Engineer: What surface does the binder cover? The target is an HPt domain-containing protein from unclassified Alphaproteobacteria, with this sequence: MQVRVSLGVFAMITASQVAEVELHEPAQEDEPAIFDLAHLRRYTLDDLPLQREILELFRVQVLDSVAKLRASCDDRSAWAMAAHTLKGSARCVGAFRLGRAAERAERNSETAEARARSAGRVAEAAVVTLAHLG

The starting binder is a nanobody: EVQLVESGGGLVQAGGSLRLFCAASGFTLSDSMVAWLRQAPGKRREWVALILPNGSADYADSVKDRFTISRDNAKNTVSLQMNSLKPEDTAIYFCARIDRRGRVLWGQGTQVTVSS

This is the structural model for those sequences.
């Protein structure tokens, strides 16, 4: 019997375990780590096959989210959904730099121009994150 | 067996143009996202441009309207046309292929030097 793990189900499980968010302090932004492997290990209980499966789903989700954000610059509702989904997925696996870029994309959604600029920043963070994961 | 090779780098005067190529062997690029990144002396590697499988492209603000990424699926290559070059564009340029599974393959890099 094979248990299938969707990224959405993974996000729900790990979200119930998420600790309190620290207050952001500096005026200059410190970039978060590209990826926190200890985070992923902790939430997968050091199950290496599960980690691999979750990362495989995440890689595909990242590609899908980049494409959706790029296609949705003129559709604020679709934009918000894509940015929110990417933010949650990235944070659950420990991809905190990409999660930060997605959070900013969600917040900076007032105009199509702002969304287009954010799509570029998300694409940059996505490429860096995927390159880090190998 | 699989590799990605950049070419077309060199020395060019400010205001000039240069075309970089990223050629794949052992696999096809047509279903992959391809990105160009660059690393200037003393700086972190930064994103320059990407092209999605459907042909959509995106650019860093610093190169928008000067650089054009395009793909030639028949030649299994991606290119980066760089116009109106500035000394600030001096860097090692890397091509990265991200496949449909999100796996990344890097090229070795090609040097671009823009003199004033």
């Amino acid at each position: 019997m094979q248990v299938r793990v969707s990224l959405g189900v993974f996000a729900m499980i790990t979200a119930s375990q998420v600790a309190e968010v620290e207050l952001h302090e500096p005026a200059q932004e410190d970039e978060p780590a590209i990826f926190d492997l200890a985070h992923l290990r902790r939430y997968t209980l050091d199950d290496l096959p599960l980690q691999r499966e979750i990362l495989e789903l995440f890689r595909v989700q990242v590609l899908d989210s980049v494409a959706k954000l790029r296609a949705s610059c003129d559709d604020r509702s679709a934009w918000a959904m894509a940015a929110h989904t990417l933010k949650g997925s990235a944070r659950c696996v420990g991809a905190f730099r990409l999660g930060r870029a997605a959070e900013r994309a969600e917040r900076n959604s007032e105009t199509a121009e702002a969304r287009a600029r954010s799509a570029g920043r998300v694409a940059e963070a996505a490429v860096v994150t995927l390159a880090h994961l190998g | 067996e699989v590799q990605l090779v950049e070419s077309g780098g060199g020395l060019v005067q400010a205001g000039g143009s240069l075309r970089l190529f990223c050629a794949a062997s052992g696999f096809t690029l047509s279903d992959s996202m391809v990105a160009w990144l660059r690393q200037a002396p003393g700086k972190r590697r930064e994103w320059v441009a990407l092209i999605l499988p459907n042909g959509s492209a995106d650019y860093a603000d610093s190169v928008k309207d000067r650089f054009t990424i395009s793909r030639d699926n028949a030649k299994n290559t991606v290119s980066l046309q760089m116009n109106s070059l500035k000394p600030e564009d001096t860097a090692i340029y890397f091509c990265a292929r991200i496949d449909r599974r999100g796996r990344v393959l890097w090229g070795q890099g090609t040097q671009v030097t823009v003199s004033s």

Analyst: It covers a helical face where the target's L63, A123, V127, L130 and A131 form a nonpolar patch, bordered by charged residues including E56, R59, R70 and R121. Numbering is sequential along each chain and follows no antibody scheme. Every structure and binding effect here is a computed estimate that only experiments could confirm.

Engineer: What does R103N in CDR3 do?

Analyst: Predicted affinity decreases sharply. The binder's R103 forms a salt bridge with target E56 and lies against target R59, despite their like charges. Asparagine is shorter and neutral, and the mutant has no reliable docking position. Losing the salt bridge may cost more than relieving the repulsion saves.

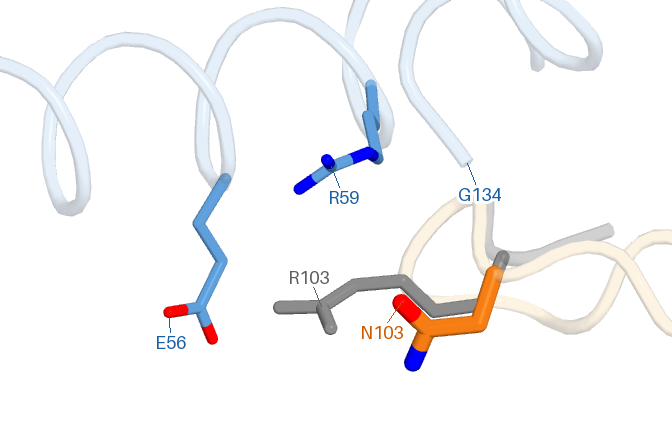
R103N is shown near target E56, R59 and G134, with the old side chain gray, the new one orange and target residues blue. Dashes in these pictures mark polar contacts in a single prediction; the text follows the consensus of the predictions, so the two can differ.

Engineer: And its neighbor, V104Y?

Analyst: That mutant underperforms badly in silico. The binder's V104 rests against target L130 and A131, whereas with tyrosine no convincing complex emerges. A large, rigid ring with a polar tip probably fits this nonpolar spot poorly.

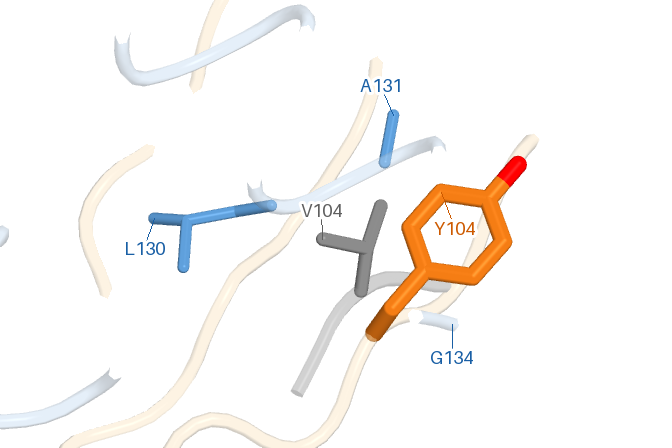
V104Y is overlaid on the parent's pose beside target L130, A131 and G134.

Engineer: How about A35L in CDR1 with L50G in CDR2?

Analyst: The pair comes out far behind in the prediction. In the parent sequence, binder A35 meets target V127 and binder L50 meets target A123. The mutant cannot be placed with confidence. Leucine may crowd a space suited to alanine, while glycine removes a nonpolar side chain, but their effects cannot be separated.

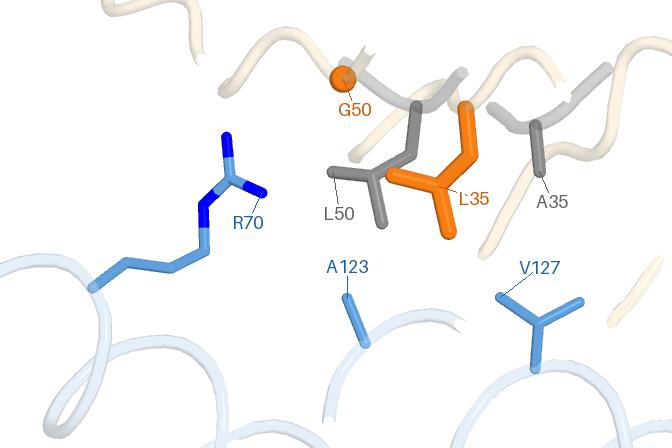
A35L and L50G appear with target R70, A123 and V127.

Engineer: What happens with G102D in CDR3?

Analyst: It is predicted to bind much more weakly. The binder's G102 only grazes target R59, L63, L130 and G134, and the mutant has no dependable pose, so contacts explain little. The loop may need glycine's backbone freedom, or a charge may be unwelcome beside the leucines.

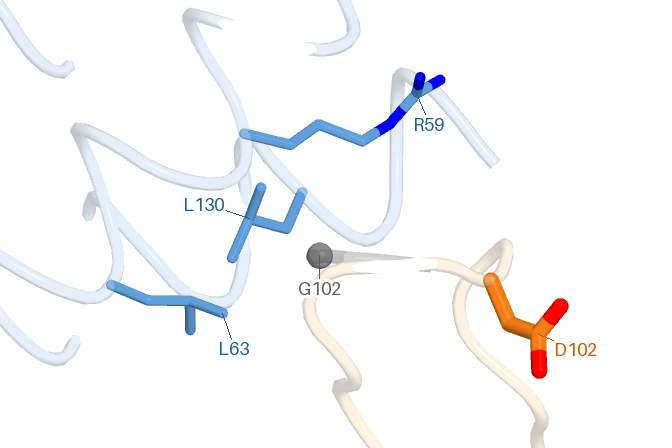
G102D is superimposed on the parent's pose near target R59, L63 and L130.

Engineer: What about M33F in CDR1 together with R100T in CDR3?

Analyst: Predicted affinity increases greatly, and this becomes the parent sequence. Binder M33 only brushes target L63 and V127, but F33 settles against target L63 and V66. Binder I98 also gains contact with target L130. Position 100 stays at the fringe of target V60 and L63 with either residue. Better nonpolar coverage by the ring is a plausible reason, though removing the arginine could contribute too.

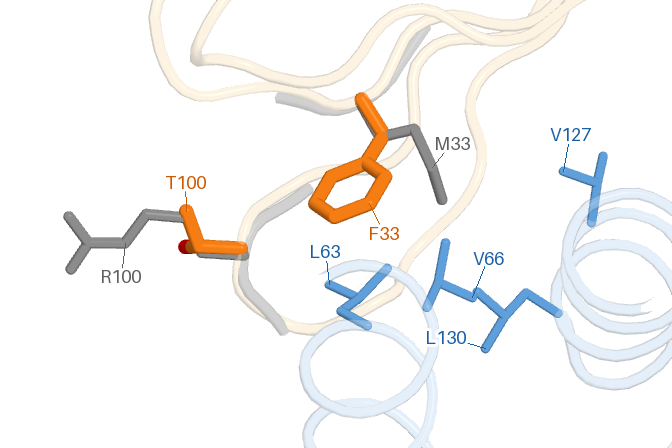
M33F and R100T are shown with target L63, V66, V127 and L130.

Engineer: How does V104L in CDR3 fare on that background?

Analyst: It outperforms the parent sequence in silico and is carried forward. Leucine contacts the same target residues as valine, L130 and A131. Its extra reach may give a snugger fit, without the bulk and polarity that tyrosine brings.

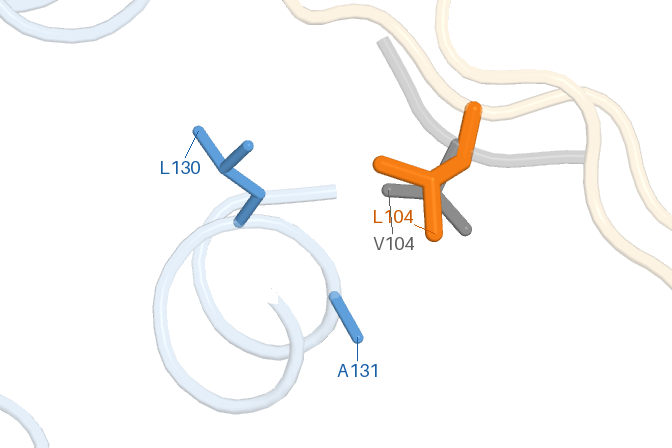
V104L is shown beside target L130 and A131.

Engineer: Suppose F33I in CDR1 is combined with L52D in CDR2.

Analyst: That comes out well behind in the prediction. Binder I33 only skims target L63 and loses V66. Binder L52 lies against target A67 and R70, and aspartate trades that packing for a salt bridge to R70. Elsewhere, binder L50 loses its packing against target V127, as does binder I98 against target L63 and L130. The new charge pair apparently cannot repay so much lost nonpolar contact.

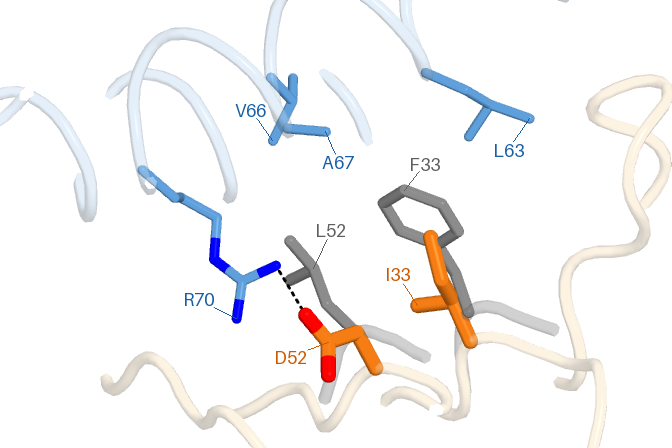
L52D and F33I appear with target L63, V66, A67 and R70.

Engineer: And F33Q alone?

Analyst: Predicted affinity decreases steeply. The ring that covers target L63 and V66 gives way to a polar amide, and no trustworthy binding position remains. Because this mutation stands alone, it supports the idea that phenylalanine itself matters here.

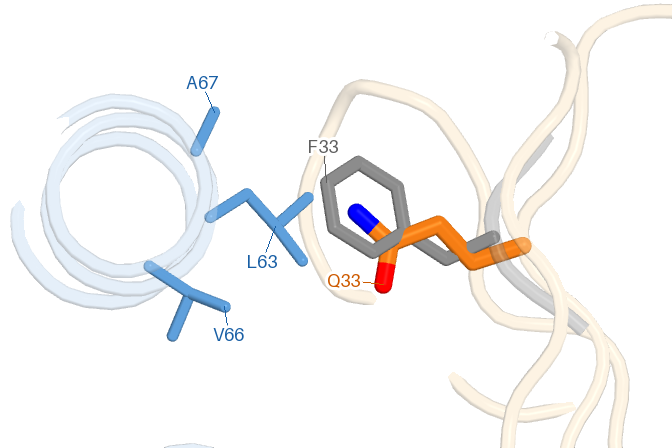
F33Q is shown near target L63, V66 and A67.

Engineer: What if F33M restores the methionine, alongside L52F and D58A in CDR2?

Analyst: The mutant is predicted to bind far more weakly, and its placement is uncertain. It gives up the ring at binder position 33 and enlarges the side chain beside target A67 and R70. It also removes binder D58, which forms a salt bridge with target R70 and sits against target G120 and A123. Any of these could be responsible.

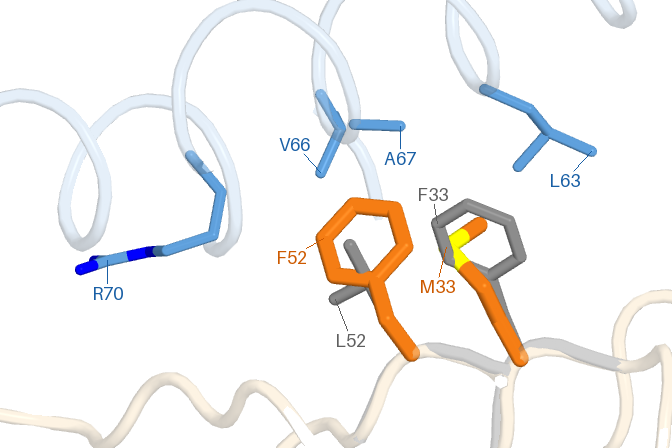
L52F and F33M are overlaid on the parent's pose with target L63, V66, A67 and R70.

Engineer: How does I98M in CDR3 compare?

Analyst: It underperforms by a wide margin in silico. Binder I98 spans target L63 and L130, while methionine keeps only L63. Binder R103 also stops resting against target R59. Both isoleucine and methionine are nonpolar, so the branched, less flexible shape seems to be what counts.

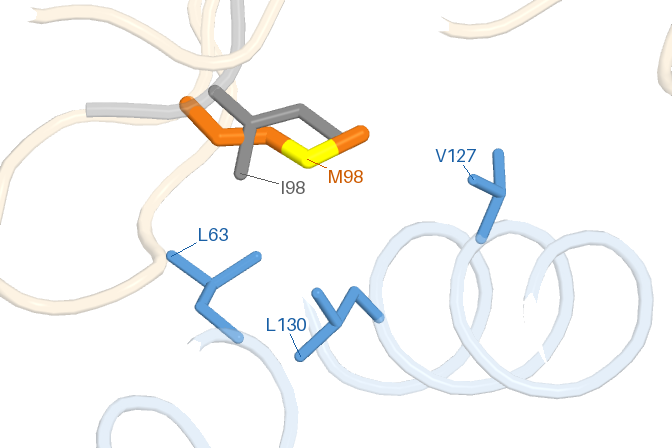
I98M appears with target L63, V127 and L130.

Engineer: What comes of S56R in CDR2 plus R101G in CDR3?

Analyst: There is a large decrease in predicted affinity. Binder position 56 still contacts target R70, but now puts a positive charge next to it. Binder R101 loses its salt bridge to target E56, leaving a glycine that scarcely reaches target R59 and V60. Both mutations look electrostatically unfavorable, though neither is isolated.

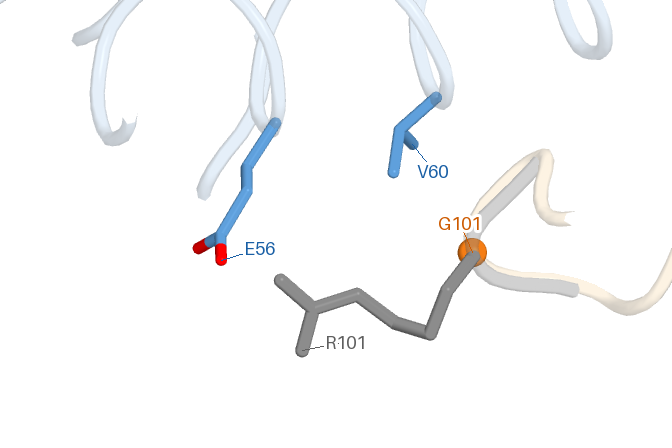
R101G is shown with target E56 and V60.

Engineer: And D58E in CDR2 with G102Y in CDR3?

Analyst: This mutant falls far behind in the prediction. Binder D58 pairs with target R70, and binder G102 lies lightly against target R59, L63 and L130. No reliable pose shows what replaces those contacts. Glutamate keeps the charge, while tyrosine adds considerable bulk, so the loss of glycine is the likelier cause, consistent with G102D.

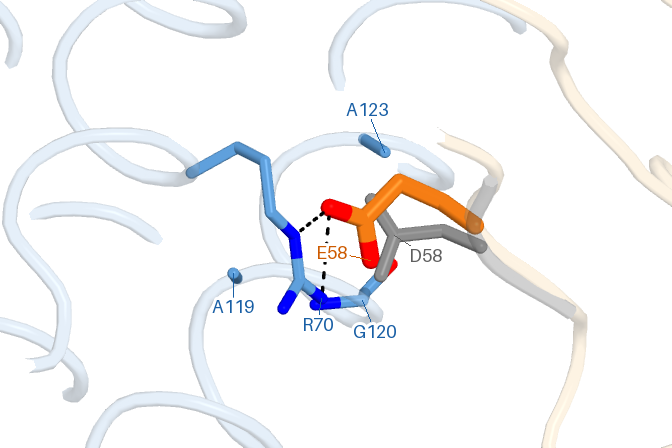
D58E is shown near target R70, A119, G120 and A123.

Engineer: What do I98Y and D99Y do together in CDR3?

Analyst: They make predicted binding much weaker. In the parent sequence, binder I98 nestles against target L63 and L130, while binder D99 hardly meets L63. With the tyrosines, the complex is poorly defined. A ring may be too large at position 98, though replacing the aspartate could also disturb the loop.

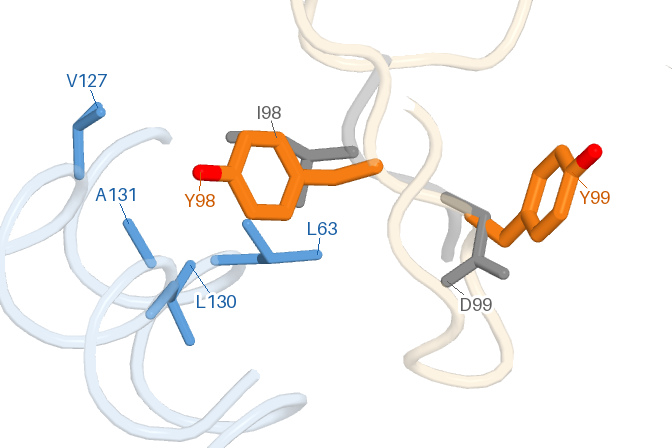
I98Y and D99Y are superimposed on the parent's pose beside target L63, V127, L130 and A131.

Engineer: How about S32N in CDR1 with N54D and D58E in CDR2?

Analyst: That mutant is predicted to bind more tightly, and it becomes the parent sequence. Binder positions 32 and 54 have no consistent target contact before or after. Binder E58 keeps the salt bridge to target R70 and the packing against G120 and A123, and now reaches target A119 as well. The longer side chain may explain the gain, but indirect effects of the other mutations remain possible. It also strengthens the suspicion against G102Y in the earlier pair.

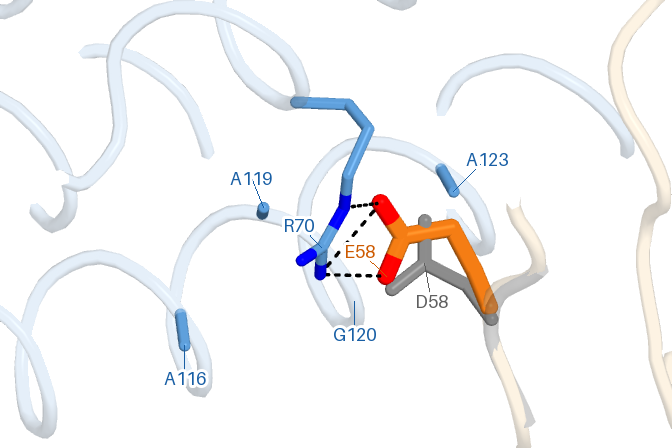
D58E appears with target R70, A116, A119, G120 and A123.

Engineer: What does reversing a CDR3 charge with R103E do?

Analyst: Predicted affinity decreases. Glutamate might seem a natural partner for target R59, yet binder E103 makes no lasting contact with the target. Arginine's salt bridge to target E56 and its packing against R59 both disappear. Binder W106 gains contact with target A131, apparently too little to compensate.

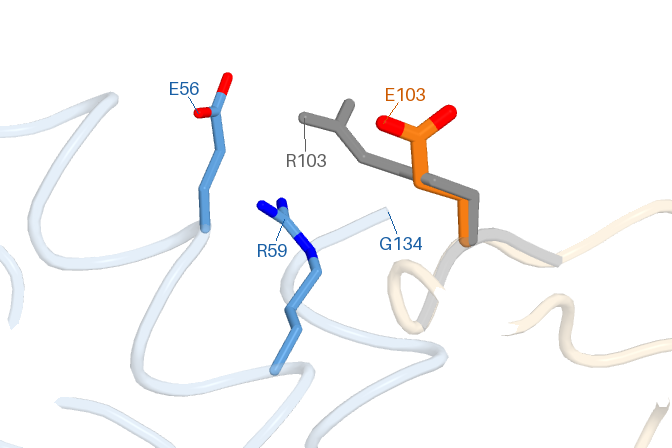
R103E is shown with target E56, R59 and G134.

Engineer: And A57I in CDR2 with I98Y and L104F in CDR3?

Analyst: The combination underperforms heavily in silico and has no credible docked arrangement. In the parent sequence, binder A57 only grazes target R70, binder I98 contacts target L63 and L130, and binder L104 contacts target L130 and A131. Aromatic rings may overcrowd the area around L130, in line with the earlier tyrosine mutants at these positions, though A57I could share the blame.

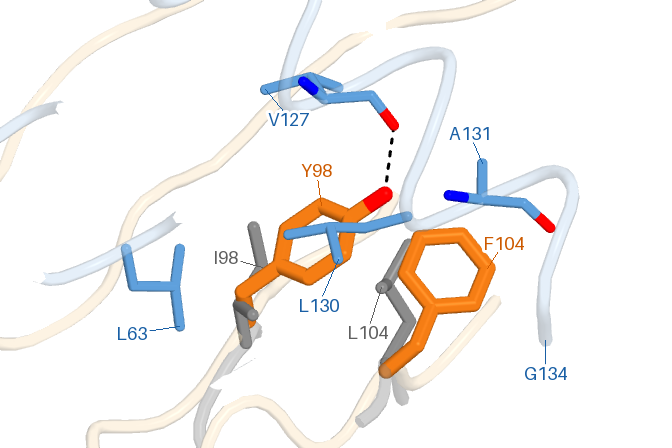
I98Y and L104F are overlaid on the parent's pose with target L63, V127, L130, A131 and G134.

Engineer: Which design is best overall?

Analyst: The one carrying S32N, M33F, N54D, D58E, R100T and V104L. It comes out far ahead of the starting nanobody in the prediction, with a confidently modelled interface. Its sequence is: EVQLVESGGGLVQAGGSLRLFCAASGFTLSDNFVAWLRQAPGKRREWVALILPDGSAEYADSVKDRFTISRDNAKNTVSLQMNSLKPEDTAIYFCARIDTRGRLLWGQGTQVTVSS

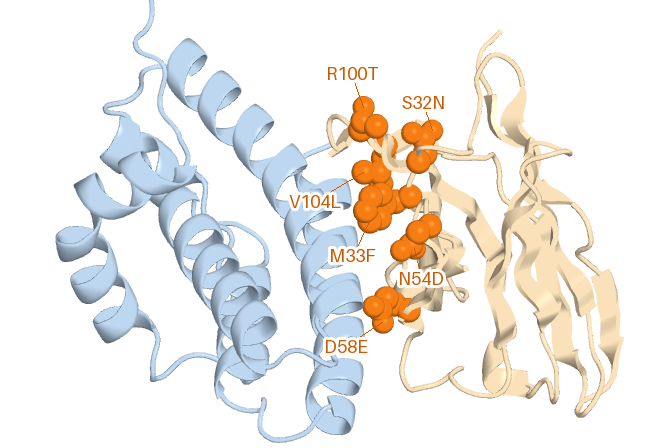
The whole final complex is shown with the target pale blue, the binder pale orange and side chains that differ from the start as orange spheres.

Engineer: So what does this target want from a binder?

Analyst: The predictions favor closely fitted nonpolar side chains over the central patch: aromatic F33 against target L63 and V66, branched I98 across target L63 and L130, and L104 against target L130 and A131. The binder's framework residues L37 and W47 join its L50 around target V127, while binder L52 covers target A67.

Around the edge, they favor complementary charges. Binder R101 and R103 pair with target E56, binder E58 with target R70, and binder D61 with target R121. Glycine is preferred at binder position 102, where the final design has a backbone hydrogen bond to target R59.

They disfavor replacing the binder's F33, G102 or R103, and putting methionine at 98 or tyrosine at 104. Rings at 98, a positive charge beside target R70 and trading nonpolar packing for a salt bridge also look unfavorable, although that evidence comes only from combined mutations.